Mutating a nanobody against thioredoxin

The most distinctive residue at this site is the tryptophan just before the two cysteines of the target's WCPTC motif. The target is a thioredoxin from the Terrabacteria group, and the binder is a nanobody. All structures and binding effects here are computational predictions, not measurements.

Target sequence: MDLKNIENSNINLILEKNKVIILEFYTAWCPTCKMVAMALEEFEENHPEVFVLQVNADEFKDIANIYKVRTAPTILFIYHSNIYESHQGFIDVEELEEIINRIPKE

Starting nanobody: QVQLVEYGGGSVQAGGYLRLSCVASGSISSIFIMGWYRQAPGKERELVASILDSGSTYYADSVKGRFTISRDNAKNTVYLQMNSLKPEDTAVYYCAADLSRYPNELYWGQGTQVTVSS

A model of the two together, with the target as the first chain:
Amino acid sequence: MDLKNIENSNINLILEKNKVIILEFYTAWCPTCKMVAMALEEFEENHPEVFVLQVNADEFKDIANIYKVRTAPTILFIYHSNIYESHQGFIDVEELEEIINRIPKE
Amino acid sequence: QVQLVEYGGGSVQAGGYLRLSCVASGSISSIFIMGWYRQAPGKERELVASILDSGSTYYADSVKGRFTISRDNAKNTVYLQMNSLKPEDTAVYYCAADLSRYPNELYWGQGTQVTVSS
Repeated sequence: MDLKNIENSNINLILEKNKVIILEFYTAWCPTCKMVAMALEEFEENHPEVFVLQVNADEFKDIANIYKVRTAPTILFIYHSNIYESHQGFIDVEELEEIINRIPKE
Repeated sequence: QVQLVEYGGGSVQAGGYLRLSCVASGSISSIFIMGWYRQAPGKERELVASILDSGSTYYADSVKGRFTISRDNAKNTVYLQMNSLKPEDTAVYYCAADLSRYPNELYWGQGTQVTVSS
């Protein structure tokens, strides 16, 4: 899901309602970001317990600054509203699986 | 320094085909991702297709099934086979490359014109 399509761009509500979130920051001029988006789409199909949120870092600069995002793509793994792990650059489905599987299941 | 040069643009009738190539030169050990953008008059530049060094590909929905991206890693060259061309495909096509999976500055070609007549 892209933050631009969420009512009032309310990221705080998403953080409150979802235990496990993948937060991906992208830009329009980033071919690697499209590859990550494809990996996230494939990942989502098999992981309904994980909320995938995509944020255009140029449109939402204040949010990118809050999370200290300086490069794209940047992928944040969030557990109970806190950053569990941060990844910069390309990531594939296998790597997404590995990181998510490390997050506590309870 | 890295330079990208596009080849193979031109004019073709609707339903026709063209093959673009882009050659990267300079101080290059490897290229992580290569891709094609296009810009039509009055529109923003859009990503058409991209390909990783591994061979994994992305295609914009507007070109899926008609365009095929491929690369020759030994020659630092990316290709775009464009089939079933439509007037809507008329644009300047730009090659882009990023050398590393860690985000860095993109290299861009100067562009090549593709014109599709009805």

Numbering runs sequentially along each chain, without an antibody scheme. At the start, the binder's framework residues Y37, R45 and W108 surround that tryptophan, target W29. CDR1 and CDR2 cover target P31, K34, M35, M38 and F90, while CDR3 reaches target P31, Q88, F90 and E95. Each mutant is made from, and compared with, the best design so far, which I call the working design.

The first mutant is S50L/L106I. Binder S50 in CDR2 only grazes target P31 and M35, and L106 in CDR3 rests on P31. With both mutations introduced, predicted affinity rises, and this becomes the working design. L50 fits against target P31, K34 and M35, I106 reaches C30 as well as P31, and binder D98 gains a hydrogen bond to target T32. Leucine probably fills space that serine leaves empty, though either mutation could be responsible.

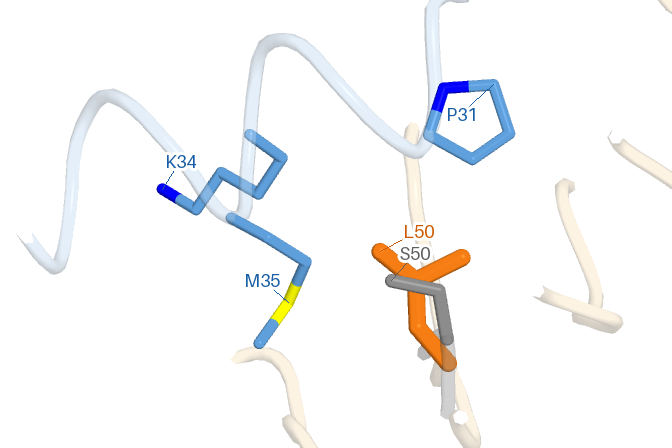
S50L beside target P31, K34 and M35, with the old side chain gray, the new one orange and target residues blue. These views use one predicted model apiece and draw its polar contacts as dashes; the text follows the consensus of the predictions, so the two can differ.

Y58A/P103T replaces a CDR2 tyrosine lying on target K34 and M38 and a CDR3 proline nestled against target T71, Q88 and G89. The modelled complex appears far less stable than the working design's. A58 touches target M35 and M38, but T103 finds no lasting contact. Losing either ring could contribute.

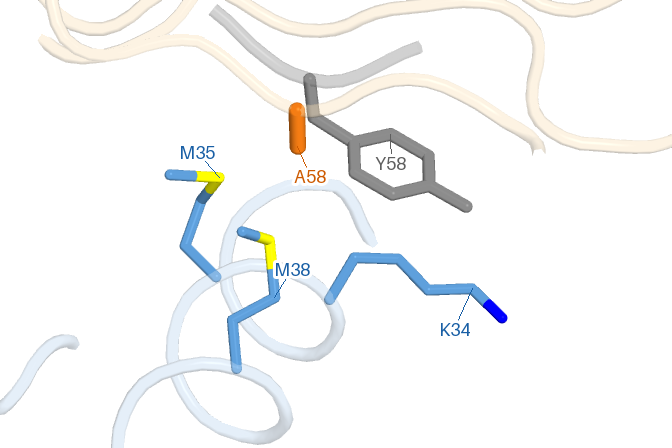
Y58A with target K34, M35 and M38.

In S56R/D98E, the CDR2 serine has no consistent partner, while the CDR3 aspartate hydrogen-bonds to target T32. Binding-wise, this mutant is predicted to be improved, so both mutations carry forward. R56 lies on target M35 and forms a salt bridge with E42. E98 touches target P31 and hydrogen-bonds to both the side chain and backbone of T32. Extra reach plausibly helps at each position, though their contributions cannot be separated.

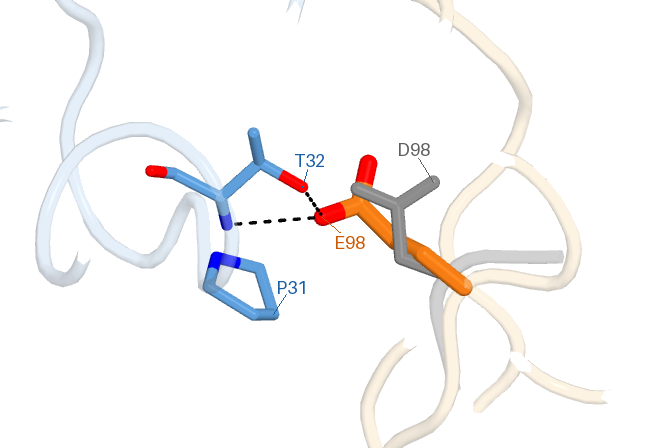
D98E with target P31 and T32.

R56L/P103L puts leucines in place of the arginine paired with target E42 and the proline against target T71, Q88 and G89. In their presence, computed binding appears diminished. L56 still meets target M35 but cannot form the salt bridge, and L103 has no stable contact. Either loss could explain the decline.

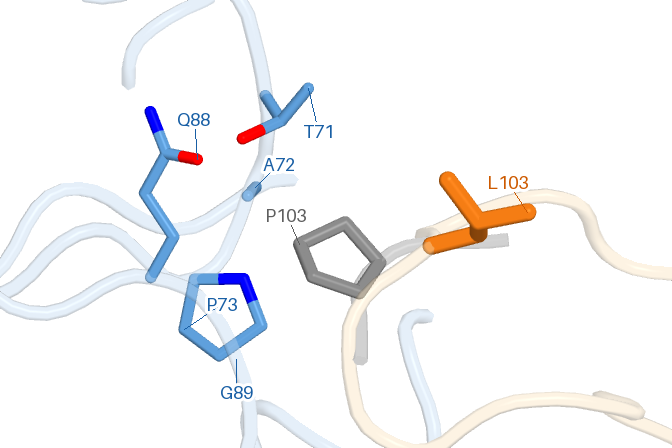
P103L with target T71, A72, P73, Q88 and G89.

R101Y changes a CDR3 arginine that lies against target F90, hydrogen-bonds to its backbone and forms a salt bridge with E95. With this mutation, the predicted association deteriorates sharply. Y101 retains only the packing on F90, and nearby binder P103 loses touch with target T71 and Q88. I infer that the arginine's polar bonds both grip the target and position the loop, jobs an aromatic ring does not take over.

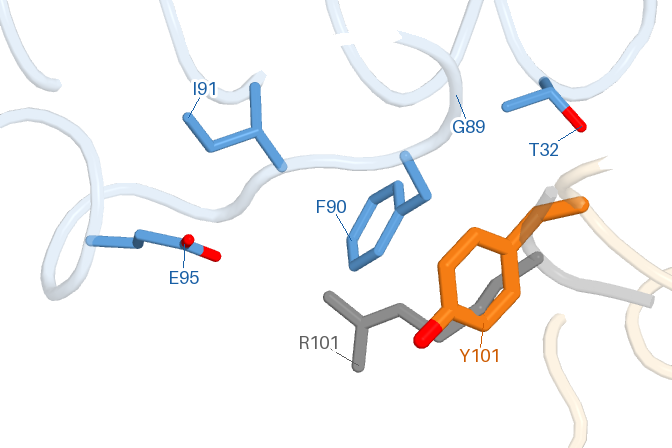
R101Y with target T32, G89, F90, I91 and E95.

L52F/P103L enlarges a CDR2 leucine that touches target M35 and F90, and swaps out the proline beside target T71, Q88 and G89. Predicted affinity falls steeply. No reliable bound arrangement emerges, so there are no new contacts to read. Phenylalanine might crowd its neighbours, but that is a guess.

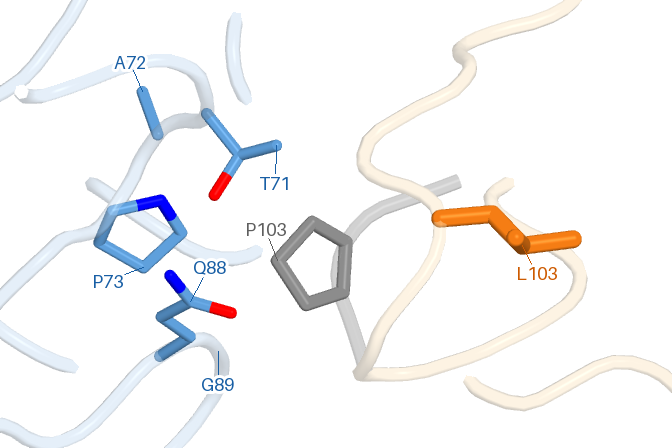
P103L shown near target T71, A72, P73, Q88 and G89.

P103S changes only the proline that meets target T71, Q88 and G89. Carrying it, the complex is expected to be less stable than with the working design. S103 merely brushes target A72. This isolates the proline's value: its ring likely supplies a compact nonpolar surface and restrains the CDR3 backbone, and serine does neither.

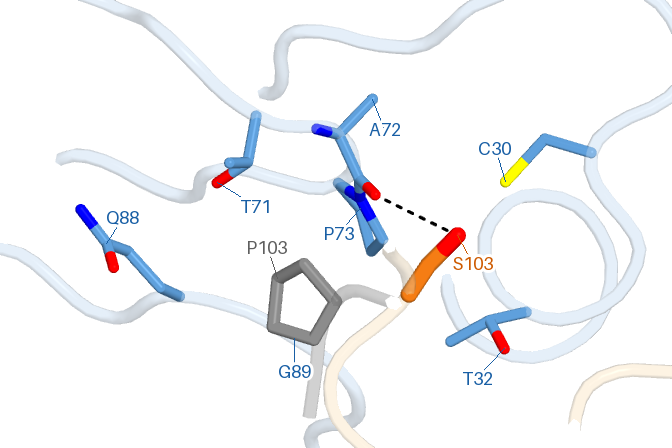
P103S among target residues including T71, A72, Q88 and G89.

Y58Q/Y102H alters two binder tyrosines, Y58 on target K34 and M38, and Y102 in CDR3, which only skims target Q88 and G89. Predicted binding is essentially unchanged, and the working design stays. Q58 contacts target K34, M35 and M38, while H102 remains peripheral. Neither position seems to require tyrosine.

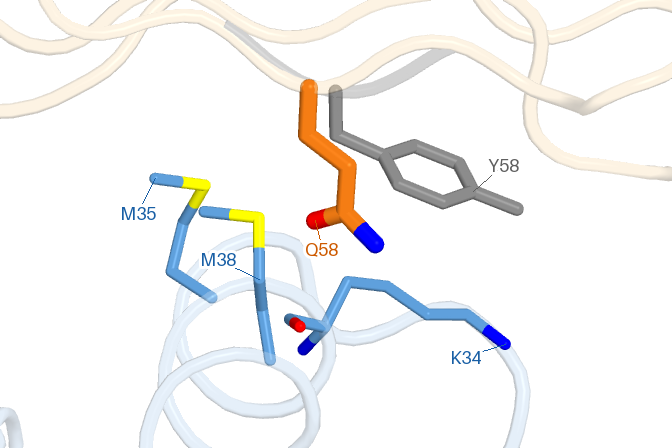
Y58Q with target K34, M35 and M38.

I33M/P103G changes a CDR1 isoleucine resting on target P31 and T32, along with the proline at target T71, Q88 and G89. In the presence of this pair, modelled binding is greatly diminished. M33 keeps both contacts and adds target M35, but G103 disengages, and binder Y37 and W108 lose interactions with target W29. Glycine may loosen CDR3 enough to disturb the neighbouring framework contacts, although methionine could share the blame.

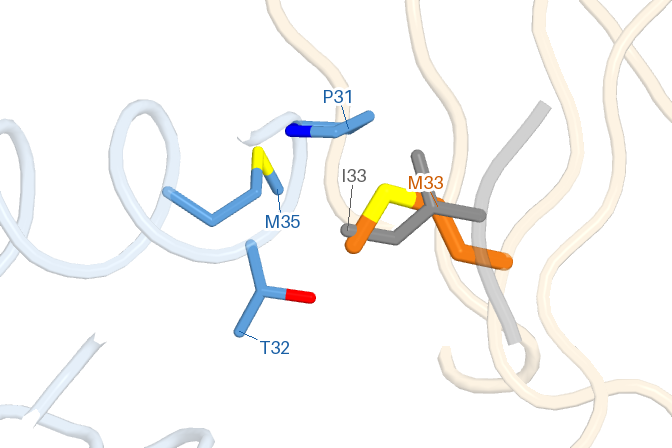
I33M with target P31, T32 and M35.

F32Y/I33P alters adjacent CDR1 residues, F32 against target F90 and I33 against target P31 and T32. The computed association deteriorates badly, and the binder cannot be placed with confidence. Proline removes a backbone NH and may distort the loop, while tyrosine brings a hydroxyl to a nonpolar contact, but no contacts are available to test either idea.

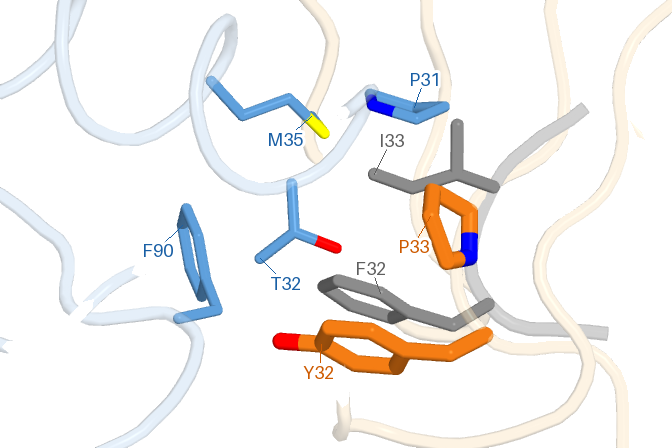
F32Y and I33P with target P31, T32, M35 and F90.

L50R/R101A replaces the leucine on target P31, K34 and M35 and the arginine bonded to target F90 and E95. With these introduced, predicted affinity drops a long way, leaving no trustworthy model of the complex. Alanine cannot make the salt bridge, and R50 would put a positive charge in a largely nonpolar spot beside target K34. Both are plausible liabilities.

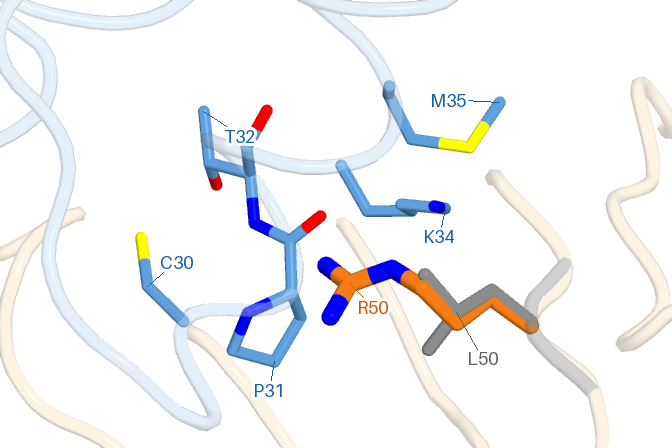
L50R laid onto the earlier design's pose, with target C30, P31, T32, K34 and M35.

F32M/I106M substitutes methionine for both the phenylalanine on target F90 and the isoleucine on target P31. The resulting complex is predicted to be much less stable, and its geometry is uncertain. Since methionine is also nonpolar, shape or rigidity probably matters at one or both positions.

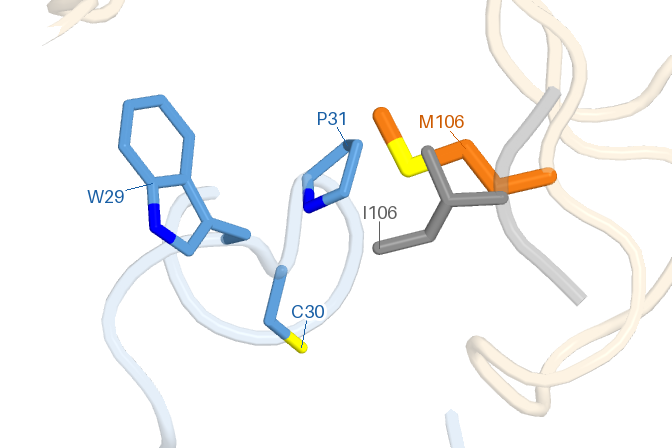
I106M with target W29, C30 and P31.

R56F/R101Y puts aromatic rings in place of the arginines paired with target E42 and E95. Binding-wise, the mutant is predicted to be severely impaired, with no dependable binding mode. Neither ring can form a salt bridge. R101Y is already very damaging alone in the predictions, so this says little about F56.

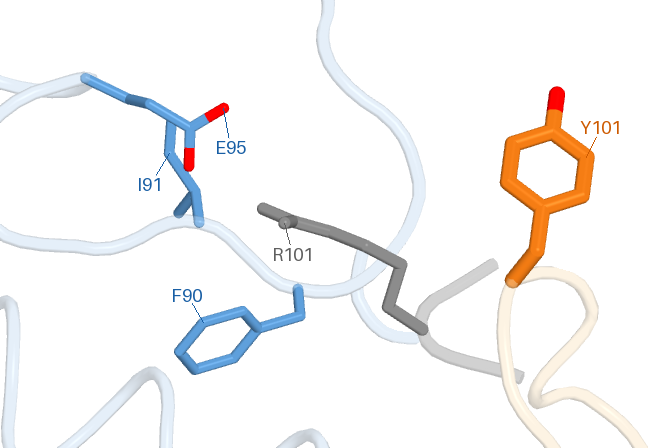
R101Y laid onto the earlier design's pose, with target F90, I91 and E95.

Y58W/Y102L returns to the tyrosine on target K34 and M38 and the one at the edge of target Q88 and G89. In its presence, computed binding appears unaffected, so the working design is kept. W58 covers the same residues as Y58, and L102 makes only glancing contact. A larger ring at 58 apparently fits without adding anything useful.

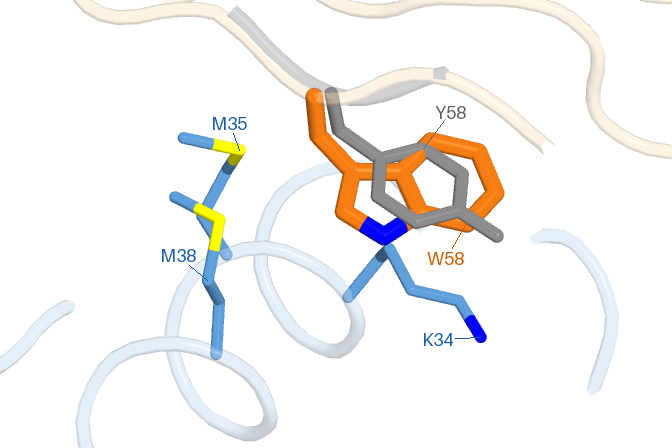
Y58W with target K34, M35 and M38.

I33H/E98S changes two binder residues at target P31 and T32: the isoleucine that leans on both, and the glutamate that touches P31 and hydrogen-bonds to T32. The predicted association deteriorates greatly, and the nanobody docks differently. H33 now lies on target M35 and F90, while S98 has no steady partner. Serine is probably too short to hold T32, though the more polar histidine could also drive the shift.

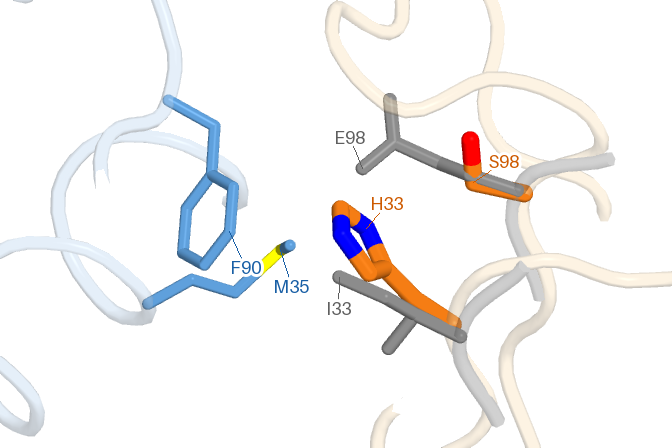
I33H and E98S, with the old binder laid onto the new pose beside target M35 and F90.

Y58N puts a small amide in place of the ring on target K34 and M38. With it introduced, predicted affinity rises, and the mutation is kept. N58 hydrogen-bonds to the backbone of target K34 and sits against M35 and M38, while binder I106 regains contact with target C30. The Y58Q/Y102H mutant shows similar packing without a predicted gain, so the likely difference is the hydrogen bond, which the shorter amide seems better placed to make.

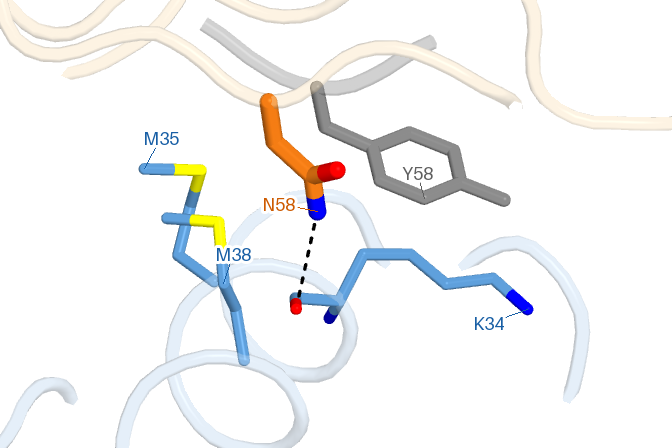
Y58N with target K34, M35 and M38.

The best design overall is S50L/S56R/Y58N/D98E/L106I, predicted to bind far better than the starting nanobody through a confidently modelled interface.

Final sequence: QVQLVEYGGGSVQAGGYLRLSCVASGSISSIFIMGWYRQAPGKERELVALILDSGRTNYADSVKGRFTISRDNAKNTVYLQMNSLKPEDTAVYYCAAELSRYPNEIYWGQGTQVTVSS

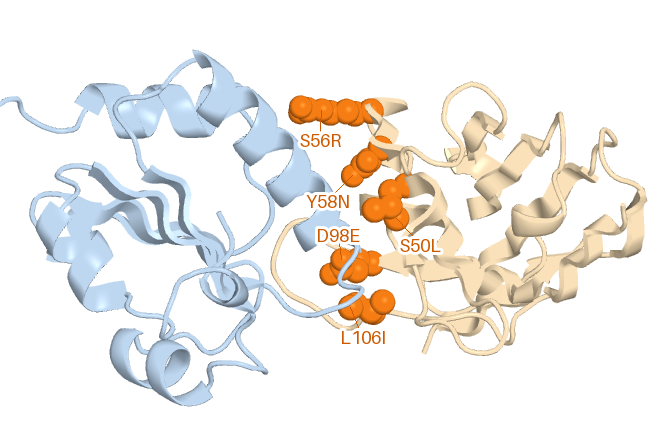
The whole final complex, with the target pale blue, the binder pale orange and side chains that differ from the start as orange spheres.

For this target, the predictions favor a close-fitting nonpolar surface over P31 and M35, supplied by binder I33, L50, L52 and I106, with binder F32 against target F90. Binder Y37, R45 and W108 enclose target W29, though no mutant changes them. Around this core, the favored polar residues have the right reach: arginine at 101 for target F90 and E95, arginine at 56 for E42, glutamate at 98 for T32, and asparagine at 58 for the backbone of K34. Proline is preferred at 103, against target T71, Q88 and G89.

Single mutations give the clearest support to binder N58, R101 and P103, while the other preferences rest on paired changes. Position 102 looks tolerant, and extra bulk at 58 brings no evident benefit. The predictions argue against replacing P103 or trading salt bridges for hydrophobic bulk and, more tentatively, against shortening E98 or putting charged or differently shaped side chains into the nonpolar core.